The target is a DUF7832 domain-containing protein from Methylococcaceae, and "DUF" marks a domain of unknown function. The binder is a nanobody, numbered here sequentially along the chain.

Target sequence: MSYDQGYWHTDECSKQGLPEENAATHIAVYVLWCIKRNFLSDEMEQLDPEALRQVRGGQLSAAQYFENSMDWKFGEWCLNDAGNQFTLAYYDNYLADIYQYFPSIVYGKWSELDANSVTEFLDSKYLDFTQGKFRKKKPWWRFW

Starting nanobody: EVQLVESGGGLVQAGGSLRLSCVASGISVSLRRMAWYRQPPGNERDWVATIKGDKIAYADSVKGRFTVSRDNAKNTLYLQMNSLEPEDTATYYCWDVDDEIWGQGTLVTVSS

Backbone model:
Amino acid sequence: MSYDQGYWHTDECSKQGLPEENAATHIAVYVLWCIKRNFLSDEMEQLDPEALRQVRGGQLSAAQYFENSMDWKFGEWCLNDAGNQFTLAYYDNYLADIYQYFPSIVYGKWSELDANSVTEFLDSKYLDFTQGKFRKKKPWWRFW
Amino acid sequence: EVQLVESGGGLVQAGGSLRLSCVASGISVSLRRMAWYRQPPGNERDWVATIKGDKIAYADSVKGRFTVSRDNAKNTLYLQMNSLEPEDTATYYCWDVDDEIWGQGTLVTVSS
């Protein structure tokens, strides 16, 4: 099951007169946070390890990684169990939170955003989750 | 319309081998991120292996025993399974990651 895809946002991004590549900026910031937290699945870690090394070293943007290595599709197969437990509980709220607190990343240009402020915000939300402040959602595999 | 059809499952003794096939239509297996998953009886689906272009990844539980390959002329993905163990008993599924499309599955039973 996909949590989000860049393809789901291209029509609205284009209606606002913005470059199509900006459609996925908020997803790429979340993916960057997942990379920093070591929440990627074994599949993602093994499939394109050079690209991940370059993201961690600062040579490749998370936006380029999300587009090229995740094919602009962010889903349960991208994350390990810890990552999915949090993301299932929180991701619906993430879209509301970025609109409220970080509107500049909604269809924002990757090179101009302050990704660290968003990843620090996500760290605080993850802390809330580990303290039992979120309800665990049902895994998507139960719907097939 | 995209369709994936798995075959090659069956009953095999521990230590044996099987080759599973996934015949695709509506897509080209050479251009897609394709994966094998398995569902042991009464359990969740587990990731087995993924292939995208020249890149291949395997779950730790199958590394060295299983090999993914494809035949572009037949538009078919393969899973060669060697040194099978009873823990490998499952329904095996082919998955087109890009379209999120599953095959119907093929049952593999490994007896001790």
């Amino acid at each position: 099951m996909s949590y989000d895809q860049g393809y789901w946002h291209t029509d609205e991004c284009s209606k606002q007169g913005l470059p199509e590549e900006n459609a996925a900026t908020h997803i790429a910031v979340y993916v960057l946070w997942c990379i920093k937290r070591n929440f990627l699945s074994d599949e993602m870690e093994q499939l394109d390890p050079e690209a991940l090394r370059q993201v961690r070293g600062g040579q490749l943007s998370a936006a380029q990684y999300f587009e090229n290595s995740m094919d602009w599709k962010f889903g349960e197969w991208c994350l390990n169990d810890a990552g999915n437990q949090f993301t299932l509980a929180y991701y619906d709220n993430y879209l509301a939170d970025i609109y409220q607190y970080f509107p500049s990343i909604v269809y924002g240009k990757w090179s101009e955003l302050d990704a660290n402020s968003v990843t620090e915000f996500l760290d605080s939300k993850y802390l809330d989750f580990t303290q039992g402040k979120f309800r665990k959602k049902k895994p998507w595999w139960r719907f097939w | 319309e995209v369709q994936l059809v798995e075959s090659g499952g069956g009953l095999v003794q521990a230590g044996g081998s099987l080759r599973l096939s996934c015949v695709a239509s509506g897509i080209s297996v050479s251009l897609r991120r394709m994966a094998w998953y398995r569902q042991p009886p009464g359990n969740e689906r587990d990731w087995v292996a993924t292939i995208k272009g020249d890149k291949i990844a395997y779950a730790d539980s199958v590394k060295g025993r299983f090999t993914v390959s494809r035949d572009n002329a037949k538009n078919t993905l393969y899973l060669q399974m060697n040194s099978l163990e009873p823990e490998d008993t499952a329904t095996y599924y082919c998955w087109d990651v890009d379209d999120e499309i599953w095959g119907q599955g093929t049952l593999v039973t490994v007896s001790s």

Nothing here has been measured in a lab: the structures are computed, and each substitution's effect is called from how a structure prediction model rates the resulting interface.

The site on the target combines helical residues, among them Asp42, Glu43, Gln46, Leu47 and Trp77, with the strand residue Lys73 and loop residues including Met1, Ser2, Asp48 and Asp71. It is therefore largely acidic, with greasy patches at Leu47 and Trp77 and one nearby positive charge. In the starting model, the binder's CDR1 residue Arg33 forms a salt bridge with target Asp71. From CDR2, Thr50, Lys52, Lys55 and Ala57 cover Glu43, Leu47 and their neighbors. From CDR3, Trp95 and Val97 pack on Trp77, while Glu100 hydrogen-bonds to Ser2 and Gln5.

The first round combines p.Val29Phe in CDR1 with p.Asp99Arg in CDR3. The pair is strongly favored by the calculation and becomes the current lead. Neither position touches the target before or after, so direct contacts do not explain the gain. Elsewhere, binder Arg33 adds a salt bridge with target Glu43 and Trp47 reaches Gln46, while Lys55 loses its packing on Leu47. An indirect effect on the loops is possible, but the two substitutions cannot be separated.

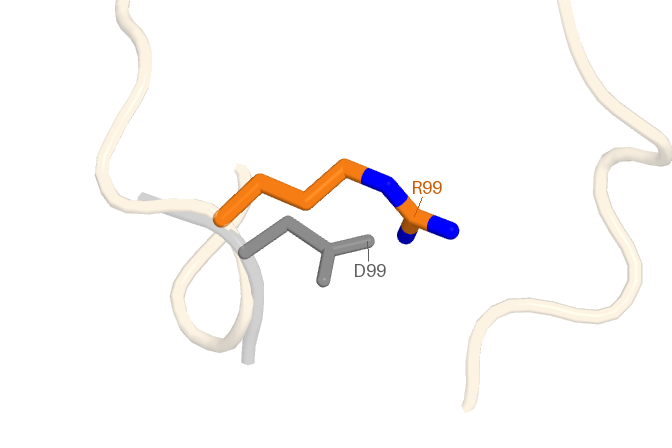
Close-up of p.Asp99Arg, with the old side chain in gray and the new one in orange; no target residue is close enough to be drawn. Here and below, any dashes link polar atoms that lie close in one sampled model; a bond that most other predictions lack is treated as absent in the text.

Next come p.Thr50Asn and p.Ala57Tyr, both in CDR2. Together they are predicted to be strongly deleterious, and the lead stands. Thr50 hydrogen-bonds to target Glu43 and packs on Glu43 and Leu47; Ala57 sits against Gln46 and Leu47. With both replaced, the model no longer places the binder confidently, so no new contacts can be read. The bulk of tyrosine at a closely packed alanine position may be part of the problem, though the round does not isolate it.

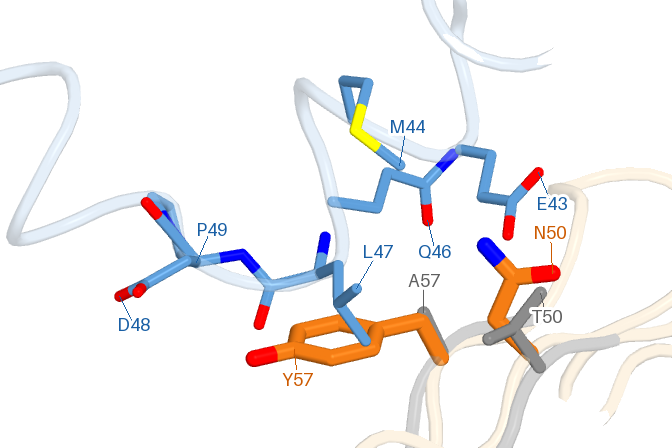
p.Thr50Asn and p.Ala57Tyr laid onto the earlier design's pose, near target Glu43, Met44, Gln46, Leu47, Asp48 and Pro49.

The third round pairs p.Arg32Leu in CDR1 with p.Asp98Pro in CDR3. The calculation strongly disfavors the combination, which is dropped. Arg32 has only marginal contact with target Asp71. Asp98 does more: it forms a salt bridge with Lys73 and a hydrogen bond to it through its own backbone, despite lying near the like-charged Asp71. Proline keeps the backbone bond but loses the salt bridge, a plausible contributor to the drop.

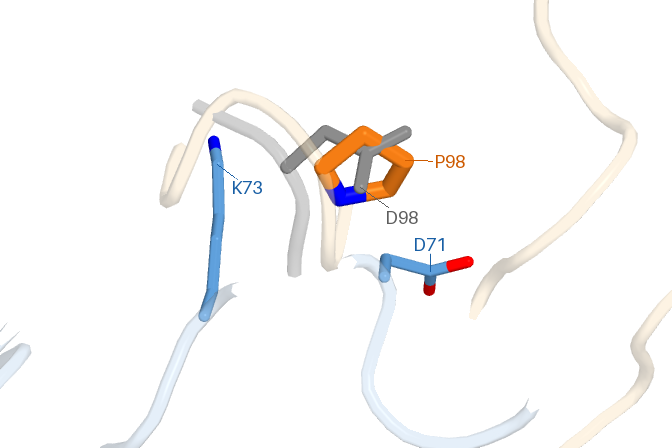
Close-up of p.Asp98Pro beside target Asp71 and Lys73.

Two CDR2 positions change in the following round, p.Lys55Arg and p.Tyr58Arg. This pair too is predicted to be strongly deleterious, leaving the lead unchanged. Arg55 keeps the salt bridge with target Asp48 and adds a hydrogen bond to the backbone of Leu47, while residue 58 hardly meets the target either way. Local contacts therefore do not explain the loss. The whole pose shifts, however, and Arg33 gives up its salt bridge with Glu43, while Arg45 and Trp102 leave target Trp144.

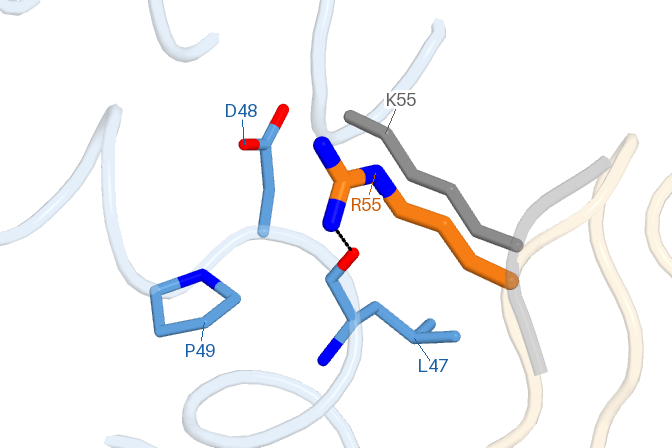
Close-up of p.Lys55Arg with target Leu47, Asp48 and Pro49.

Round five returns to CDR3 with p.Asp98Leu alone. It is disfavored by the calculation, and Asp98 stays. Leucine retains the backbone hydrogen bond to target Lys73 but cannot form the salt bridge. Lys55 regains packing on Leu47 and Asp48, yet this does not compensate. The likely reason is that a neutral side chain gives up the charge pairing with Lys73.

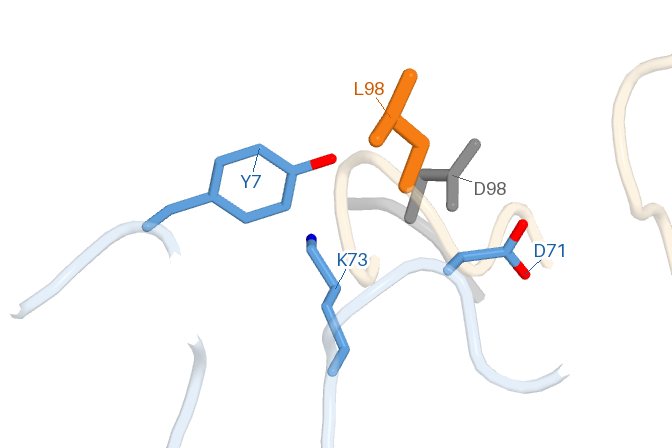
Close-up of p.Asp98Leu with target Tyr7, Asp71 and Lys73.

In round six, the substitution is p.Glu100Tyr, near the end of CDR3. On its own it is predicted to be strongly deleterious, so Glu100 remains. The glutamate side chain hydrogen-bonds to the backbone of target Ser2 as well as to the Ser2 and Gln5 side chains, and packs on Met1 and Trp77. Tyrosine keeps the side-chain hydrogen bonds and packs on Ser2 and Trp77, but loses the bond to the Ser2 backbone. That missing bond may account for much of the cost.

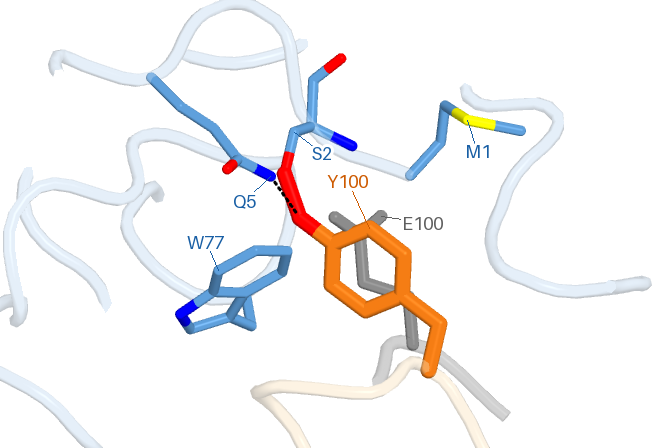
Close-up of p.Glu100Tyr with target Met1, Ser2, Gln5 and Trp77.

Round seven tests p.Val97Tyr, in the middle of CDR3. The calculation favors it, and Tyr97 joins Phe29 and Arg99 in the current lead. Valine only packs on target Trp77. Tyrosine keeps that contact, packs on Glu43 and hydrogen-bonds to it. A larger aromatic side chain with a polar hydroxyl plausibly suits a spot between a tryptophan and an acid, and the gain comes despite the loss of Tyr37's hydrogen bond to Glu43.

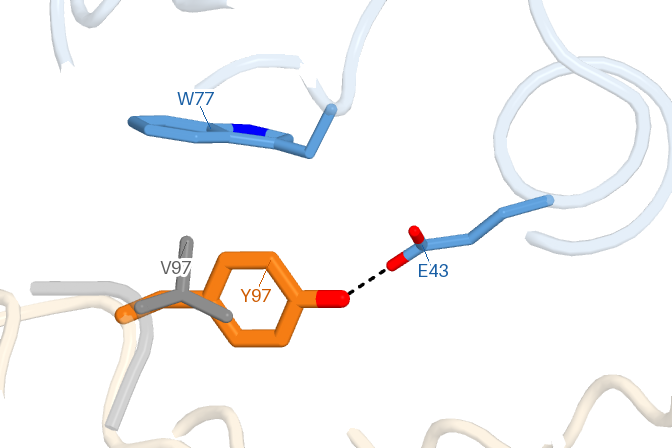
Close-up of p.Val97Tyr with target Glu43 and Trp77.

Against this new lead, p.Arg33Leu in CDR1 is combined with p.Trp95Ile in CDR3. The result is strongly disfavored, and both original residues are kept. Arg33 bridges two target acids, Glu43 and Asp71; leucine only grazes its surroundings. Trp95 packs on Trp77, whereas isoleucine makes no steady contact. Losing positive charge beside two acids probably hurts, but the share due to each substitution is unknown.

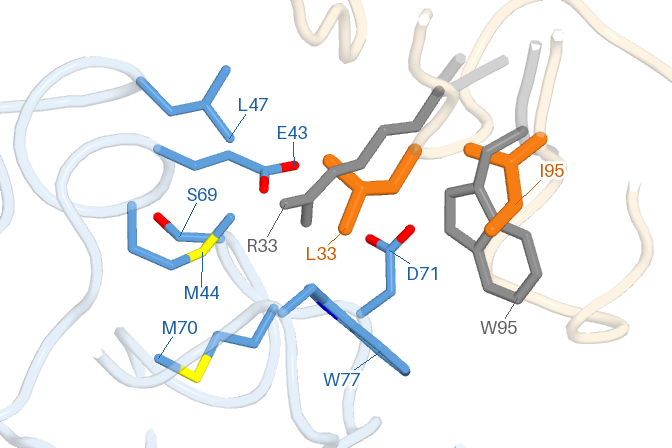
Close-up of p.Arg33Leu and p.Trp95Ile with target Glu43, Met44, Leu47, Ser69, Met70, Asp71 and Trp77.

The ninth round joins p.Tyr58Gly in CDR2 to p.Glu100Ile in CDR3. The pair is predicted to be strongly deleterious and is not carried forward. Gly58 still makes the backbone hydrogen bond to target Gln46. Ile100 packs on Trp77 but loses the hydrogen bonds to Ser2 and Gln5 and the salt bridge with Lys73. A greasy side chain cannot replace those polar contacts, which is a likely contributor.

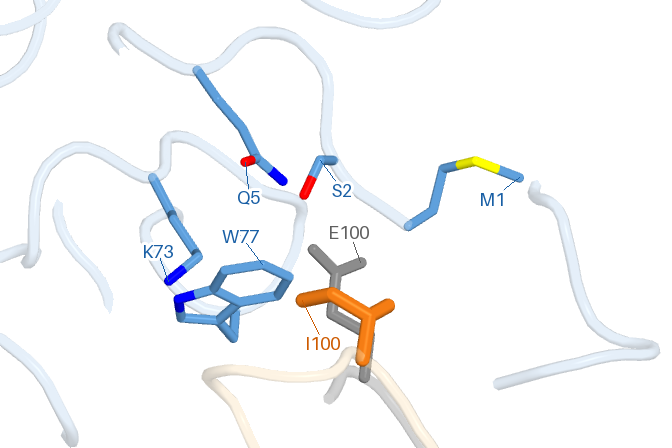
Close-up of p.Glu100Ile with target Met1, Ser2, Gln5, Lys73 and Trp77.

Round ten brings p.Arg32Asn in CDR1 and p.Trp95Met in CDR3. The combination is predicted to be neutral, and the lead stays as it is. Asn32 gives up only a marginal approach to target Asp71. More surprisingly, Met95 has no steady contact where tryptophan packs on Trp77, and Arg33 loses its salt bridge with Asp71. The contacts do not explain why these losses cost so little.

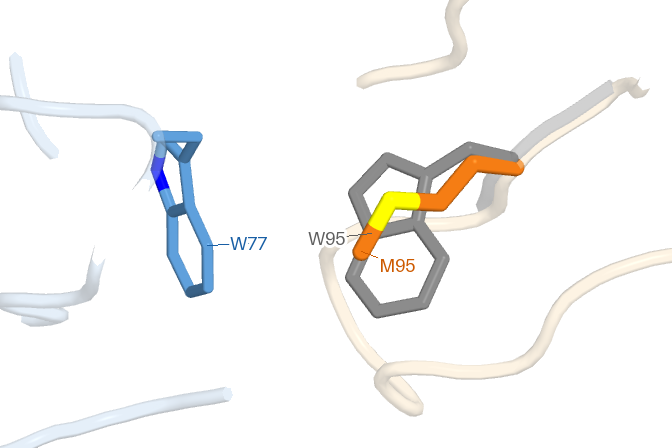
Close-up of p.Trp95Met with target Trp77.

Next, p.Ser28Ile in CDR1 accompanies p.Tyr97Leu in CDR3. The calculation disfavors the pair, so Tyr97 is retained. Residue 28 touches nothing on the target in either form. Leu97 still packs on Trp77 and keeps its backbone hydrogen bond to Lys73, but loses the hydrogen bond and packing at Glu43. Leucine's lack of a polar group fits the decline, although Ile28 could also contribute.

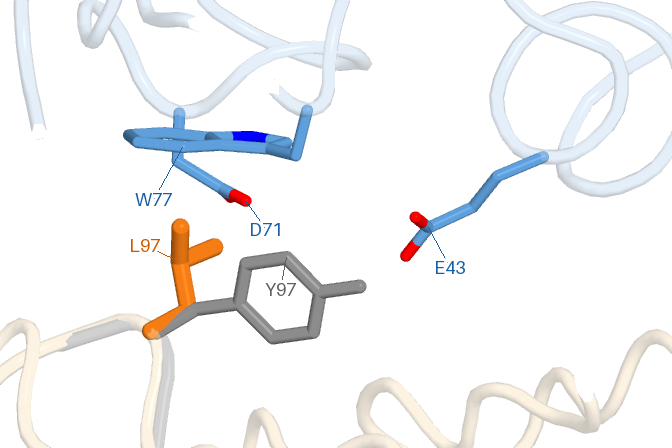
Close-up of p.Tyr97Leu with target Glu43, Asp71 and Trp77.

Round twelve couples p.Arg32Asp in CDR1 with p.Lys52Phe in CDR2. This pair is favored by the calculation, and both substitutions enter the current lead. Asp32 makes no steady contact. Lys52 packs on target Leu47, forms a salt bridge with Asp71 and hydrogen-bonds to the backbone of Asn68; Phe52 trades the polar contacts for packing on Leu47, Met70 and Asp71. Greater hydrophobic contact with Leu47 and Met70 may outweigh the lost charge pairing, but the gain belongs to the pair.

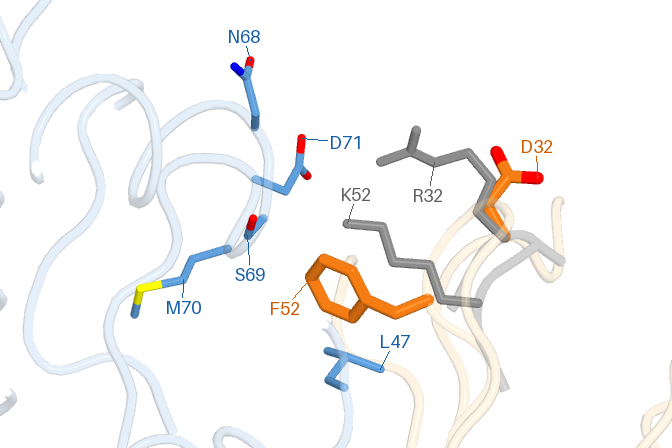
Close-up of p.Lys52Phe and p.Arg32Asp with target Leu47, Asn68, Ser69, Met70 and Asp71.

Position 98 in CDR3 is revisited with p.Asp98Gln. The single substitution is predicted to be deleterious, and aspartate stays. Glutamine makes a backbone hydrogen bond to target Lys73 but loses the salt bridge. Removing the nearby like charge from Asp71 brings no net benefit. As with leucine, the missing negative charge is the likely reason.

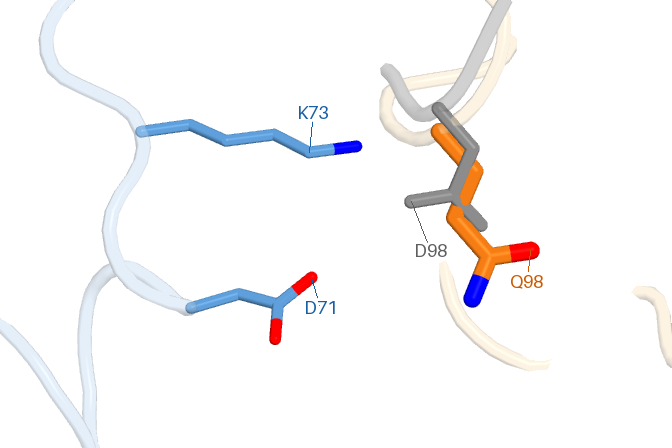
Close-up of p.Asp98Gln with target Asp71 and Lys73.

Round fourteen makes p.Tyr97Asp, also in CDR3. It is strongly disfavored, and the lead is unchanged. Asp97 still touches target Trp77 but loses the hydrogen bond to Glu43. Arg33 also swaps its salt bridge with Asp71 for one with Glu43. A small, negatively charged side chain is probably a poor replacement for an aromatic one beside another acid.

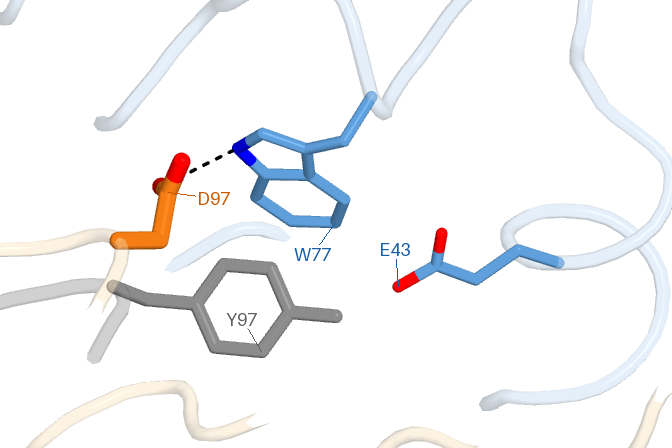
Close-up of p.Tyr97Asp with target Glu43 and Trp77.

The next pair is p.Ala57Gln in CDR2 and p.Trp95Val in CDR3. It is predicted to be strongly deleterious, and neither substitution is kept. Ala57 packs on target Gln46 and Leu47, and Trp95 on Met1 and Trp77. The model finds no reliable placement for the variant, so the lost contacts cannot be assigned to one change. Extra bulk at 57 and lost aromatic surface at 95 are both possible causes.

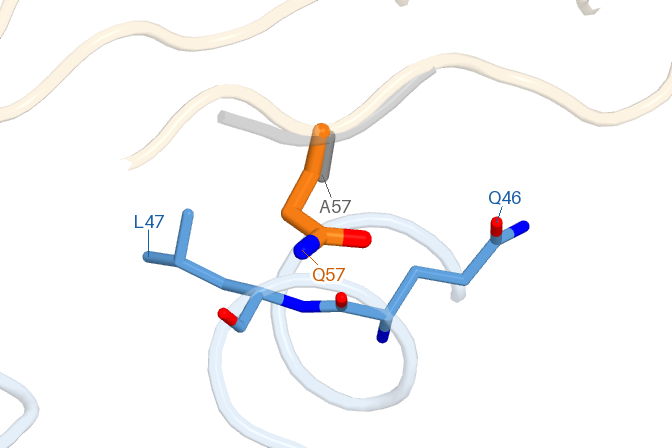
p.Ala57Gln laid onto the earlier design's pose, near target Gln46 and Leu47.

Round sixteen changes only CDR2, with p.Tyr58Lys. The calculation sees no real difference, and the lead keeps tyrosine. Both side chains lie at the edge of the interface, scarcely reaching target Gln46. With so little contact to lose, a neutral prediction is unsurprising.

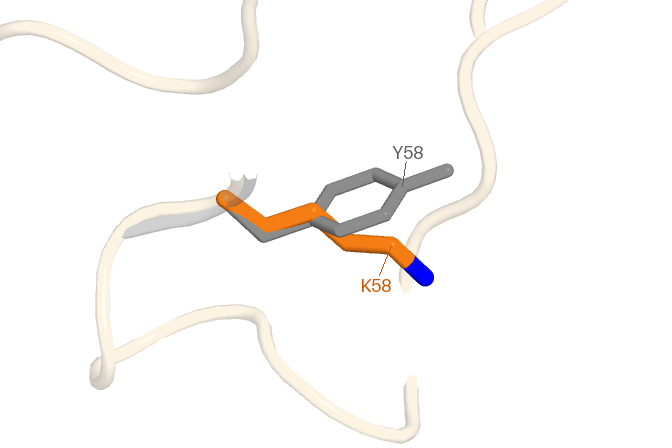
Close-up of p.Tyr58Lys; no target residue is close enough to be drawn.

In round seventeen, p.Phe52Tyr in CDR2 is paired with p.Glu100Ile in CDR3. The pair is strongly disfavored, so the lead is retained. Tyr52 preserves the packing on target Leu47, Met70 and Asp71 and adds a hydrogen bond to the backbone of Met70. Ile100 packs on Trp77 but loses every hydrogen bond to Ser2 and Gln5. Those losses make position 100 the more likely source of the drop, though the pair does not prove it.

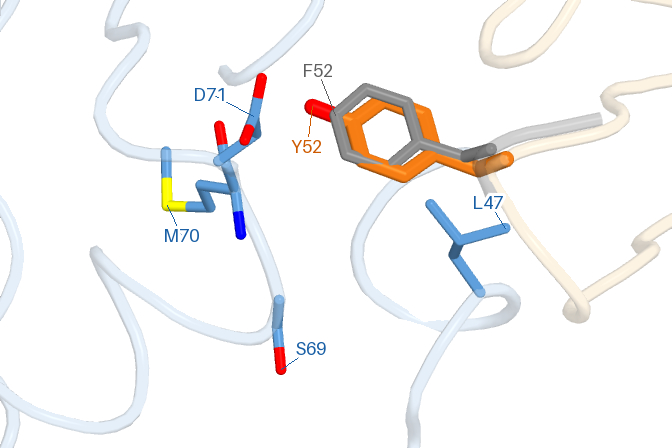
Close-up of p.Phe52Tyr with target Leu47, Ser69, Met70 and Asp71.

The best design overall is the lead from round twelve, carrying p.Val29Phe, p.Arg32Asp, p.Lys52Phe, p.Val97Tyr and p.Asp99Arg. It is strongly favored over the starting nanobody by the calculation.

Final nanobody: EVQLVESGGGLVQAGGSLRLSCVASGISFSLDRMAWYRQPPGNERDWVATIFGDKIAYADSVKGRFTVSRDNAKNTLYLQMNSLEPEDTATYYCWDYDREIWGQGTLVTVSS

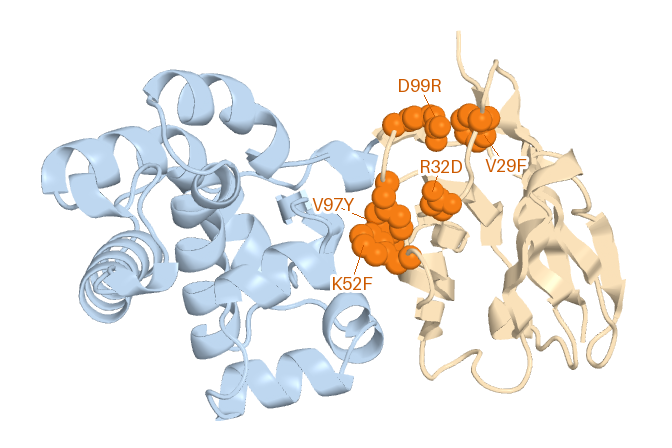
The whole final complex, with the target in pale blue, the binder in pale orange, and side chains that differ from the start as orange spheres.

For this target, the predictions favor a CDR3 that is both acidic and aromatic. Position 100 wants glutamate, whose side chain holds the backbone of target Ser2; tyrosine fails alone, and isoleucine fails in two pairs. Position 98 wants aspartate to pair with Lys73, since neutral leucine and glutamine are each disfavored alone. Position 97 suits tyrosine, which packs on Trp77 and hydrogen-bonds to Glu43; aspartate there is best avoided.

Other lessons are less certain because substitutions came together. Phenylalanine at 52 fits the Leu47 and Met70 patch, and arginine at 33 suits the acids Glu43 and Asp71. Small alanine at 57 looks safer than tyrosine or glutamine. Tryptophan at 95 packs well on Trp77, but its importance is unsettled: methionine appears in a neutral pair, isoleucine and valine in poor ones. Position 58 tolerates lysine and offers little to gain. Finally, the benefit of Phe29 and Arg99 is a reminder that a change can help a predicted interface without touching the target.